# A nanobody against a Chromobacterium lysozyme inhibitor domain

The starting design is a 121-residue nanobody that meets its target mainly through CDR2, the second of its three binding loops. The target is a C-type lysozyme inhibitor domain-containing protein from Chromobacterium. All structures and binding effects described here are computed, and experiments would be needed to confirm them.

Target sequence: MKAWKPALLGAALLGTAMAAVAEPVGEVMHTIKYRCNGSKMVVVEYPKPEQDSSAAIRLNWNNHHYRLTPAKVAQGERYVSQQLIWSLRDEQARLTTRGGRVLAQDCREMQLPASGS

Starting design: EVQLVESGGGTVQPGGSLRLSCEVSGTIDGIAYMGWDRQAPGKQRELVATITVSGRTYYADSVKGRFAISRDKDKNTVYLEMNNLKPEDTAVYYCDVTEFGANSFSKRKSWGQGTQVTVSS

Backbone model:
């Protein structure tokens, strides 16, 4: 007796298709891409201006994601994690380790309006 | 106290350009960002663009690619270059400054008196 029975339990996993709320995080953050010396790239998600400015940022470097929190600084902006420091001043940014080693420097925003758009 | 002096509004045809300026003076310790809001007739005021003291920018989706915000740190002046203007850009444009309060969690936003921009077809 050869009984190949796909016993489908019609428990049907009916329909708790979570129409997952698709985009709650994207509505509060915006992305800036940076081009740095040596053709290096840093991608950063910042809170939108309408959000609490004390929120952490998300930084992508070499295909790794880091969470950095704001730090007080006399000039510009500074964000820190256990591993990294992201500093912005005078329309430039720099990525360093906690020990001061420079990973990327002279970083500038890439999203300029294209000519004609 | 912060004082905001706006200029550069006017009337242009669709596809035209304008440059708004805002000179910010007074006691300005603790500025978080500067920017522009706008309010069209019958609509709520909306954020158009911001720039931080480090030069980091943000644009509303409706103006991205057409408007450019910049600042002159030496003069404490913020600019809005508006290109390829459309009738839906018609509004009163307000310069604004957002200051941190005594602690970094409280914020105070100040506005100028506004400048009219009219894009007529």
């Amino acid at each position: 007796m050869k009984a190949w029975k796909p016993a489908l339990l019609g428990a049907a996993l009916l329909g708790t298709a979570m129409a997952a709320v698709a985009e709650p995080v994207g509505e509060v953050m915006h992305t800036i891409k940076y081009r740095c010396n040596g053709s290096k790239m840093v991608v950063v998600e910042y809170p939108k201006p309408e959000q609490d400015s004390s929120a952490a940022i998300r930084l992508n470097w070499n295909n790794h994601h880091y969470r950095l929190t704001p730090a007080k600084v006399a000039q510009g902006e500074r964000y820190v994690s256990q591993q990294l420091i992201w500093s912005l001043r005078d329309e430039q940014a720099r990525l360093t380790t906690r020990g001061g080693r420079v990973l990327a420097q002279d970083c500038r925003e890439m999203q300029l309006p294209a000519s004609g758009s | 106290e912060v004082q905001l002096v706006e200029s550069g509004g006017g009337t242009v045809q669709p596809g035209g350009s304008l440059r708004l300026s805002c000179e910010v003076s007074g006691t300005i310790d603790g500025i978080a960002y500067m920017g522009w809001d706008r309010q069209a007739p019958g609509k709520q005021r909306e954020l158009v663009a911001t720039i931080t003291v480090s030069g980091r920018t943000y644009y509303a989706d409706s103006v991205k690619g057409r408007f450019a915000i910049s600042r002159d740190k030496d003069k404490n002046t913020v600019y809005l270059e508006m290109n390829n203007l459309k009738p839906e850009d018609t509004a009163v444009y307000y310069c604004d400054v957002t200051e941190f309060g005594a602690n970094s969690f409280s914020k105070r936003k100040s506005w100028g008196q506004g400048t009219q921009v009219t894009v007529s077809s």

Numbering runs sequentially along each chain and follows no antibody scheme. In CDR2, Thr52 and Ser54 hydrogen-bond to target Glu77, while Arg56 forms a salt bridge with it and lies against target Ile32 and Tyr46. Binder Thr57 hydrogen-bonds to target Glu109. Binder Tyr33, Leu47, Thr50 and Tyr58 gather around target Pro49, which sits in a helix. All mutations are in the binder.

## CDR2 and the target's strands

The first design combines S54A with Y59V, and the prediction, in a word, is better. Ala54 gives up serine's hydrogen bond to target Glu77 but keeps the backbone bond to target Glu91, and now touches target Gly76 as well as Glu77 and Leu88. A methyl group may suit this partly nonpolar spot. Position 59 makes no lasting contact, though its share cannot be separated. This design becomes the parent, on which further mutations are made.

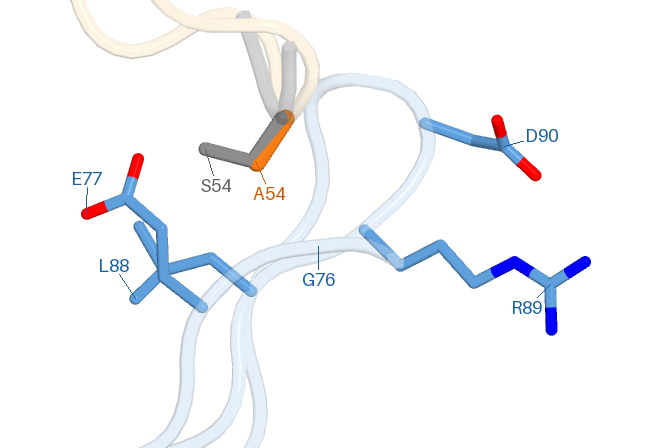
S54A beside target Gly76, Glu77 and Leu88, with the old side chain gray, the new one orange and target residues blue. Only one of the repeated predictions is pictured each time, with dashes for its possible hydrogen bonds; some don't hold up in repeat predictions, and the text doesn't count them.

In the calculations, A54Y is predicted to weaken binding greatly. The variant has no reliable placement on the target. Alanine fits against target Gly76, Glu77 and Leu88, where a phenol ring probably lacks room.

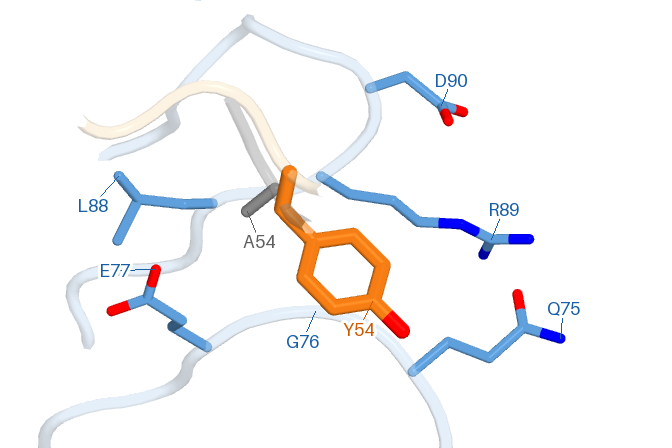
A54Y beside target Gly76, Glu77 and Leu88.

Applied to the parent, R56Y with K107R is expected to disfavor binding strongly. In the parent, Arg56 pairs with target Glu77 and hydrogen-bonds to target Tyr79, while Lys107 in CDR3 bonds to target Ser53. No dependable complex emerges. Tyrosine's inability to form the salt bridge is a plausible cause, but neither mutation is isolated.

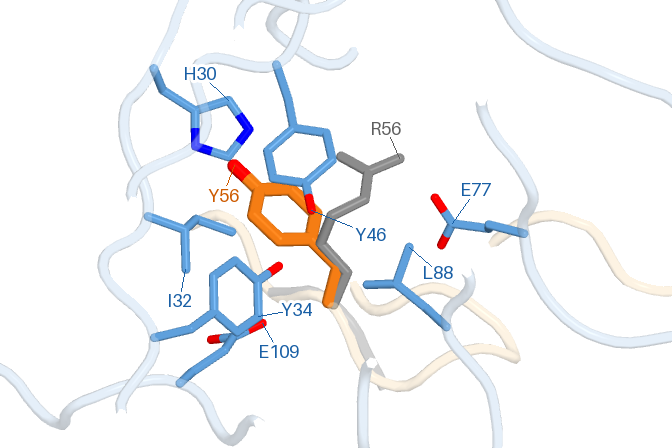
R56Y laid onto the parent's pose, near target Ile32, Tyr46 and Glu77.

The R56E variant's predicted engagement with the target fades sharply, and its position becomes uncertain. This single mutation shows that the model depends on Arg56. Glutamate would bring a negative charge toward target Glu77, probably turning attraction into repulsion.

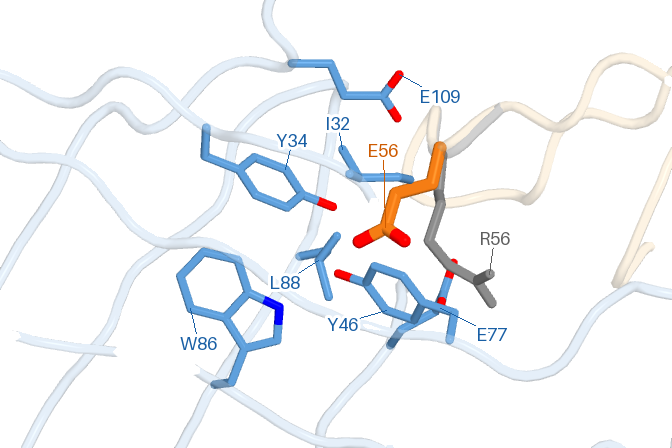
R56E laid onto the parent's pose, near target Tyr46, Glu77 and Leu88.

After R56W and F105G, the modelled binder holds the target far more loosely than the parent does. No clear binding arrangement is found. Phe105 in CDR3 has no stable contact in the parent, so suspicion falls on the tryptophan, which is bulky and offers target Glu77 no opposing charge.

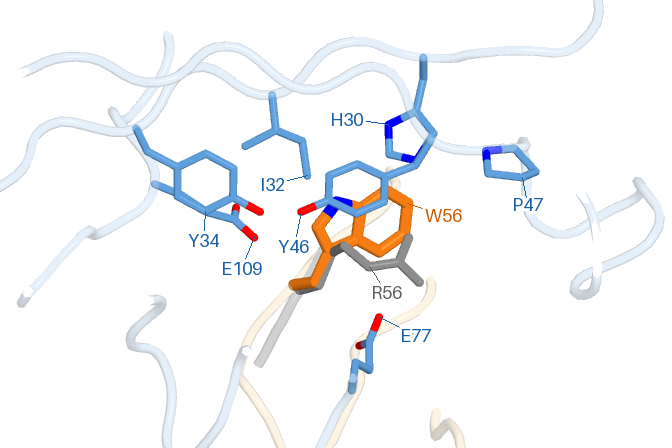
R56W laid onto the parent's pose, near target Ile32, Tyr46 and Glu77.

## CDR2 between target Pro49 and Glu91

Relative to the parent, Y58L seems in the model to disfavor complex formation severely. The ring of Tyr58 rests against target His30, Lys48 and Pro49. The variant cannot be placed with confidence, which suggests that a branched hydrophobic group is a poor substitute for that broad, flat surface.

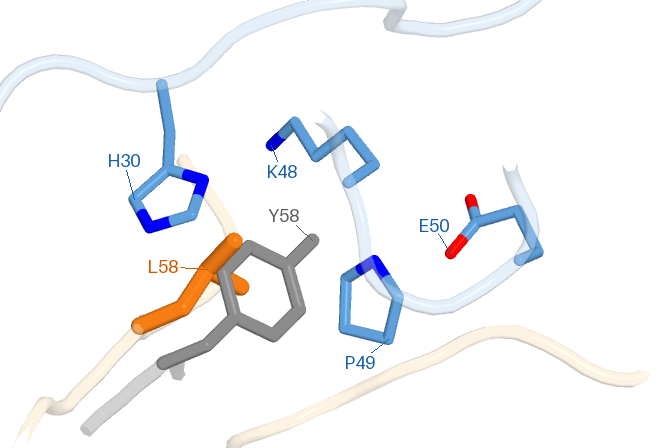
Y58L beside target His30, Lys48 and Pro49.

For A54S with G55F, the one-word forecast is worse. Serine regains its hydrogen bond to target Glu77, but the backbone bond to target Glu91 and the contact with target Gly76 disappear. Phe55 leans on target Asp90 and Glu91, where glycine only grazed the surface. Either mutation could be nudging the loop out of position.

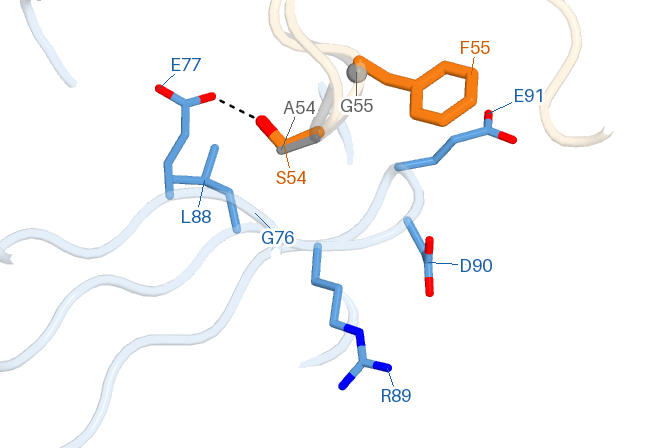
A54S and G55F beside target Glu77, Asp90 and Glu91.

R56T with Y58M is computed to weaken binding greatly, leaving no trustworthy pose. Threonine is short and cannot form a salt bridge with target Glu77, and methionine has no ring to lay on target Pro49. Both losses may contribute.

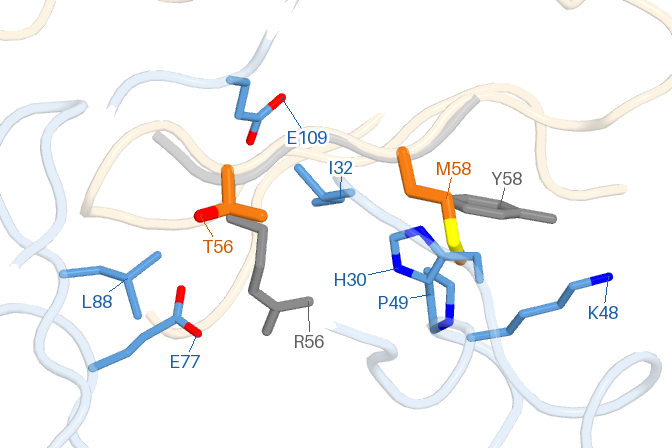
R56T and Y58M laid onto the parent's pose, near target His30, Pro49 and Glu77.

Introduced into the parent, Y33F and R56S strongly disfavor predicted binding. The complex is again poorly defined. Tyr33 in CDR1 only brushes target Pro49 in the parent, so the likelier cause is the loss of arginine's charge and reach.

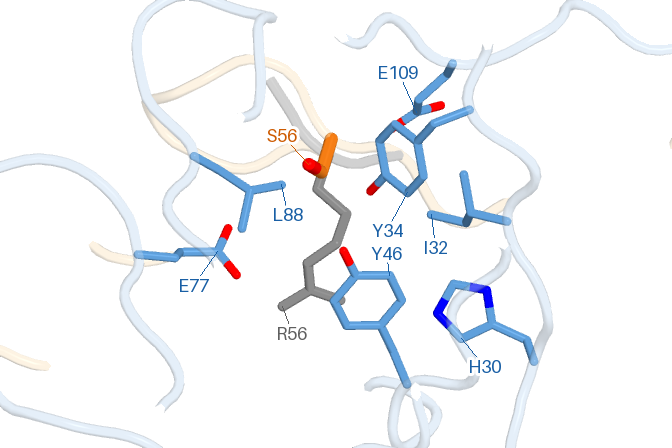
R56S laid onto the parent's pose, near target Ile32, Tyr46 and Glu77.

With T50I and F105Y, engagement is expected to fall steeply. Ile50 touches target Pro49 as threonine did, and position 105 has no lasting contact either way. Binder Arg56 loses its contact with target Leu88, but the contacts do not explain so large a drop.

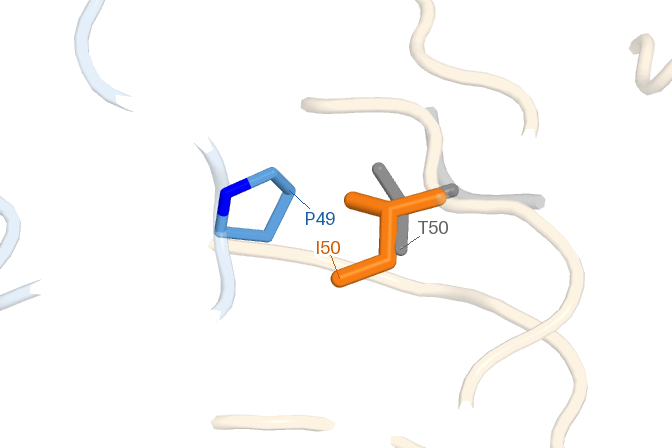
T50I beside target Pro49.

After T57R, the binder is predicted to grip the target more tightly than the parent does. Position 57 keeps its backbone hydrogen bond to target Glu109 and trades the side-chain bond for a salt bridge with target Glu91. A long, positive side chain appears to suit this acidic patch. Elsewhere, binder Asp61 pairs with target Lys48, and binder Ala68 touches target Ala114. This design is the new parent.

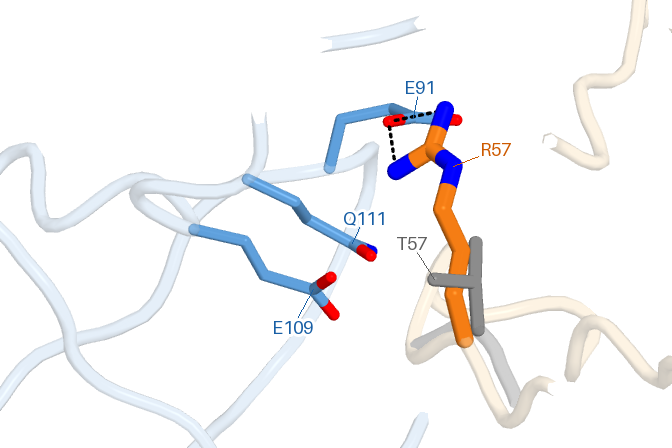
T57R beside target Glu91, Glu109 and Gln111.

Compared with that parent, Y33F with A54G appears to hinder modelled complex formation greatly. Gly54 retains the backbone bond to target Glu91 but loses the packing against target Gly76, Glu77 and Leu88. Position 33 loses only a glancing contact with target Pro49, and the salt bridge from binder Asp61 also goes.

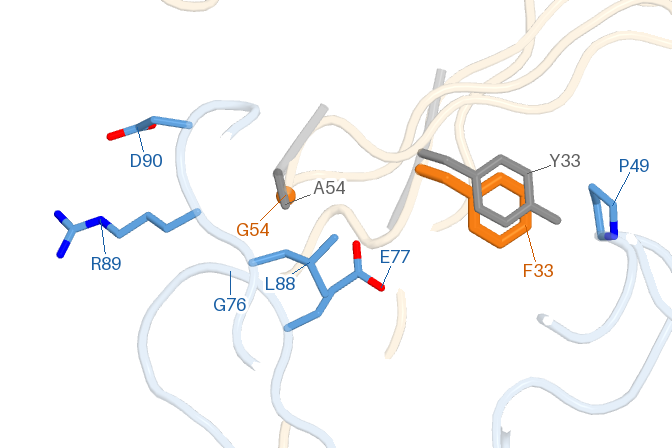
A54G and Y33F with target Pro49, Gly76, Glu77 and Leu88.

Summed up briefly, the prediction for A54G alone is far worse. The same packing vanishes, and a new backbone hydrogen bond to target Glu77 does not compensate. Alanine's methyl probably fills a small space and steadies the loop, with glycine too small for the job and tyrosine too large.

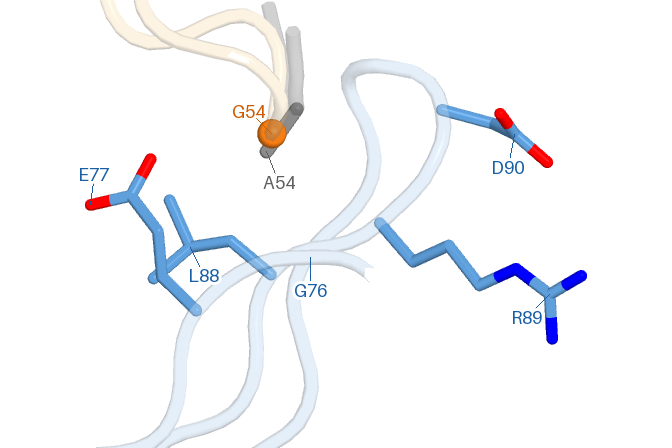
A54G beside target Gly76, Glu77 and Leu88.

The calculations predict much weaker binding for T50K with R56M. No convincing pose results. Methionine resembles arginine's nonpolar stem but has no charge for target Glu77, while lysine brings a long, charged chain toward nonpolar target Pro49. Either could be responsible.

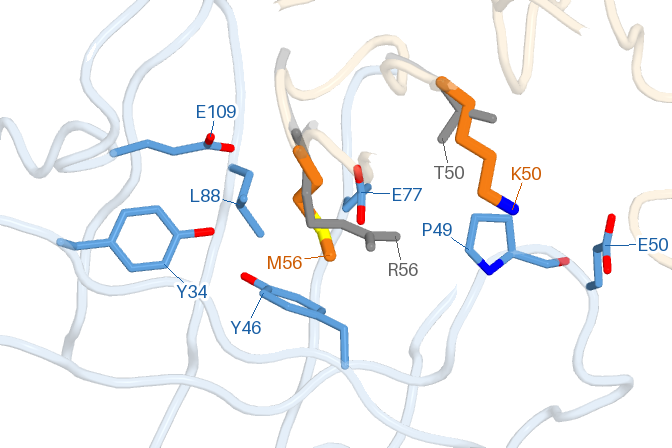
R56M and T50K laid onto the parent's pose, near target Tyr46, Pro49 and Glu77.

## CDR1, CDR3 and the target loop around Asp52

Applied to the parent, A32K with N103D is predicted to favor binding. Ala32 had no regular partner, whereas Lys32 forms a salt bridge with target Asp52. The pose shifts: binder Tyr33 hydrogen-bonds to the same aspartate and binder Phe100 settles against it, while the contacts from binder Asp61 and Ala68 are lost. Position 103 has no steady contact, making Lys32 the likelier contributor, although it is not tested alone. Both mutations pass into the new parent.

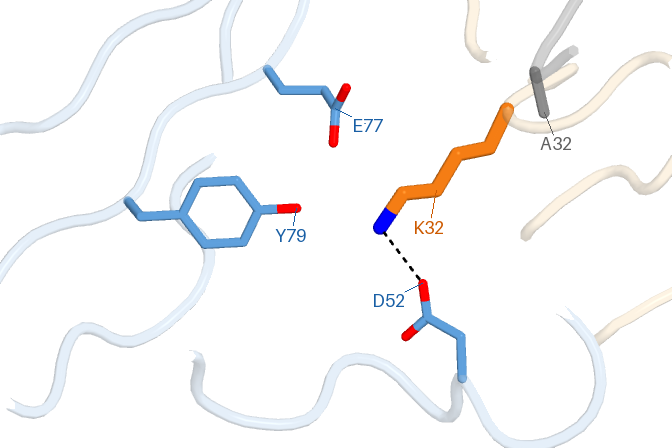
A32K beside target Asp52, Glu77 and Tyr79.

In the variant carrying V59M and S104V, modelled engagement fades. Ser104 in CDR3 makes a backbone hydrogen bond to target Ser54, whereas Val104 touches target Lys72 instead. Branched valine may alter the loop's shape. Position 59 still makes no stable contact, but an indirect effect is possible.

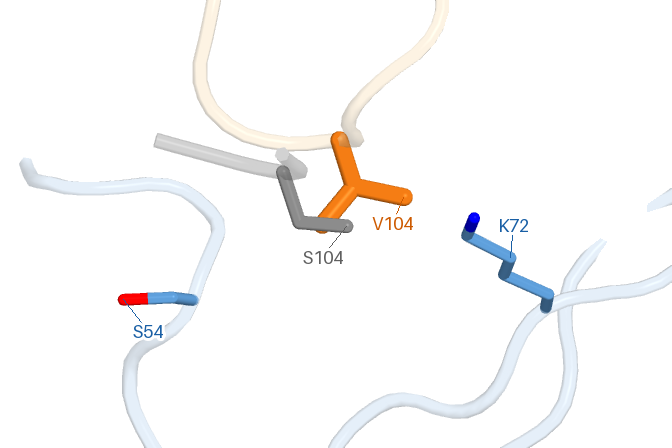
S104V beside target Ser54 and Lys72.

After R57K and F100V, the binder is expected to hold on more loosely than the parent. Lys57 keeps the backbone bond to target Glu109 but, despite its charge, misses the salt bridge to target Glu91. Val100 loses the ring's contacts with target Asp52 and Ser53. The pose moves, and binder Lys32 and Tyr33 lose their bonds to target Asp52, so the cost may be spread over both patches.

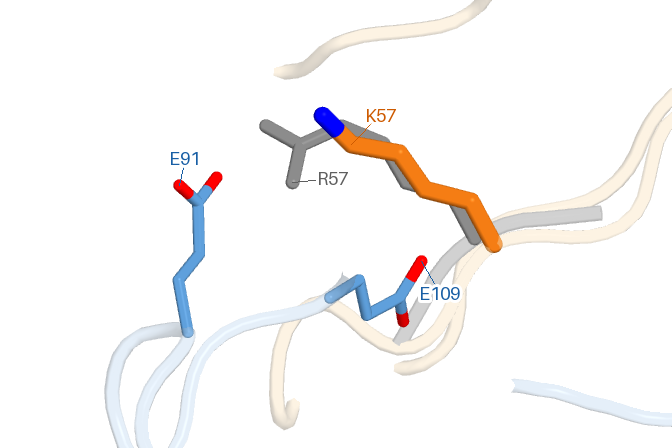
R57K beside target Glu91 and Glu109.

## CDR2 near target His30 and Ile32

Relative to the parent, R56F with F105Q is predicted to disfavor complex formation strongly. Phe56 finds neighbors, including target Tyr34 and Leu88, but gives up target Ile32, Tyr46 and the Glu77 salt bridge. Position 105 loses only faint contacts, though binder Ser104 also loses its backbone bond. New packing apparently does not replace the charge pair.

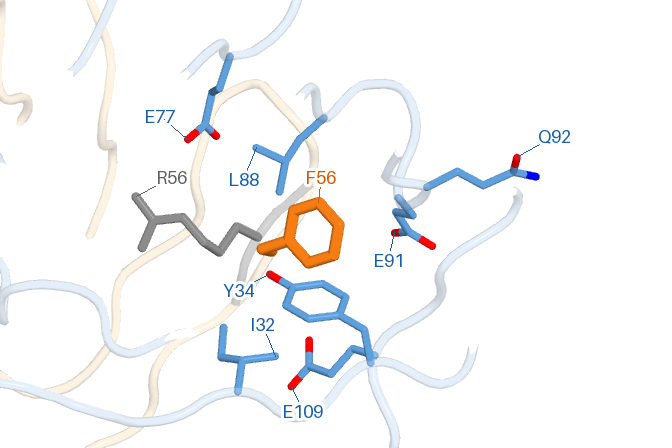
R56F among target Ile32, Tyr34, Glu77 and Leu88.

The computed verdict on Y58K with F105L is much worse. Lys58 still touches target His30 and Pro49 but no longer target Lys48, whose like charge may repel it. Binder Leu47 also parts from target Pro49, and Leu105 finds no steady partner. The missing ring is common to all three substitutions at position 58.

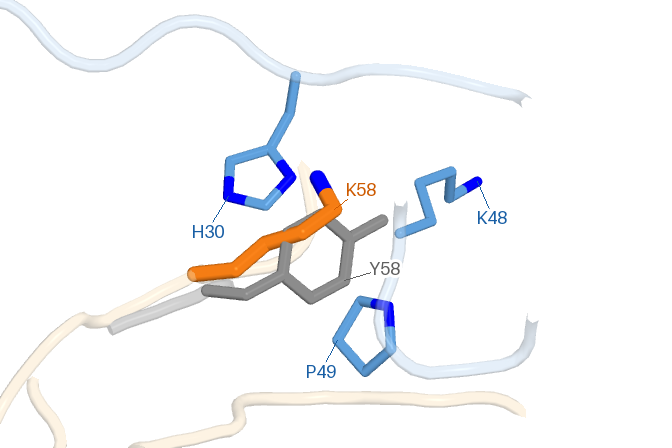
Y58K beside target His30, Lys48 and Pro49.

## The whole interface

The best design carries A32K, S54A, T57R, Y59V and N103D. It is predicted to bind far better than the starting design, and its interface is modelled with confidence.

Final design: EVQLVESGGGTVQPGGSLRLSCEVSGTIDGIKYMGWDRQAPGKQRELVATITVAGRRYVADSVKGRFAISRDKDKNTVYLEMNNLKPEDTAVYYCDVTEFGADSFSKRKSWGQGTQVTVSS

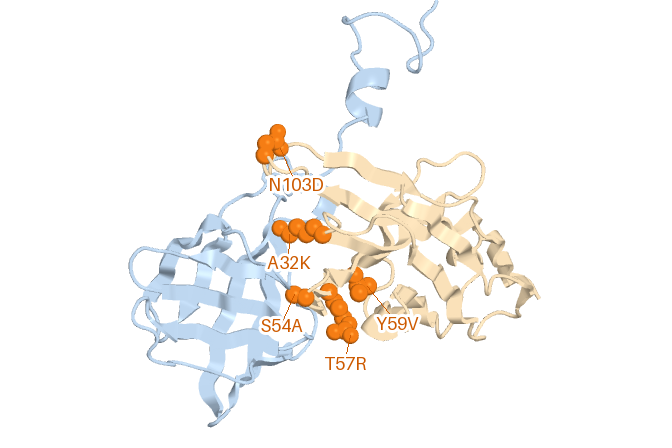
The final complex, with the target pale blue, the binder pale orange and side chains that differ from the start as orange spheres.

The predictions favor an interface carried by CDR2. They call for arginine at binder position 56, pairing with target Glu77 and lying along target Ile32 and Tyr46. Position 54 does best with alanine, against target Gly76 and Leu88, and position 58 with tyrosine, across target His30, Lys48 and Pro49. Binder Thr50 is best retained, although it is only ever changed alongside another residue.

Around this core, the predictions favor positive side chains that reach the target's acids: Arg57 for target Glu91 and, less certainly, Lys32 for target Asp52, supported by the rings of binder Tyr33 and Phe100. They argue against a neutral or acidic residue at position 56, glycine or a large ring at 54, and removing the ring at 58.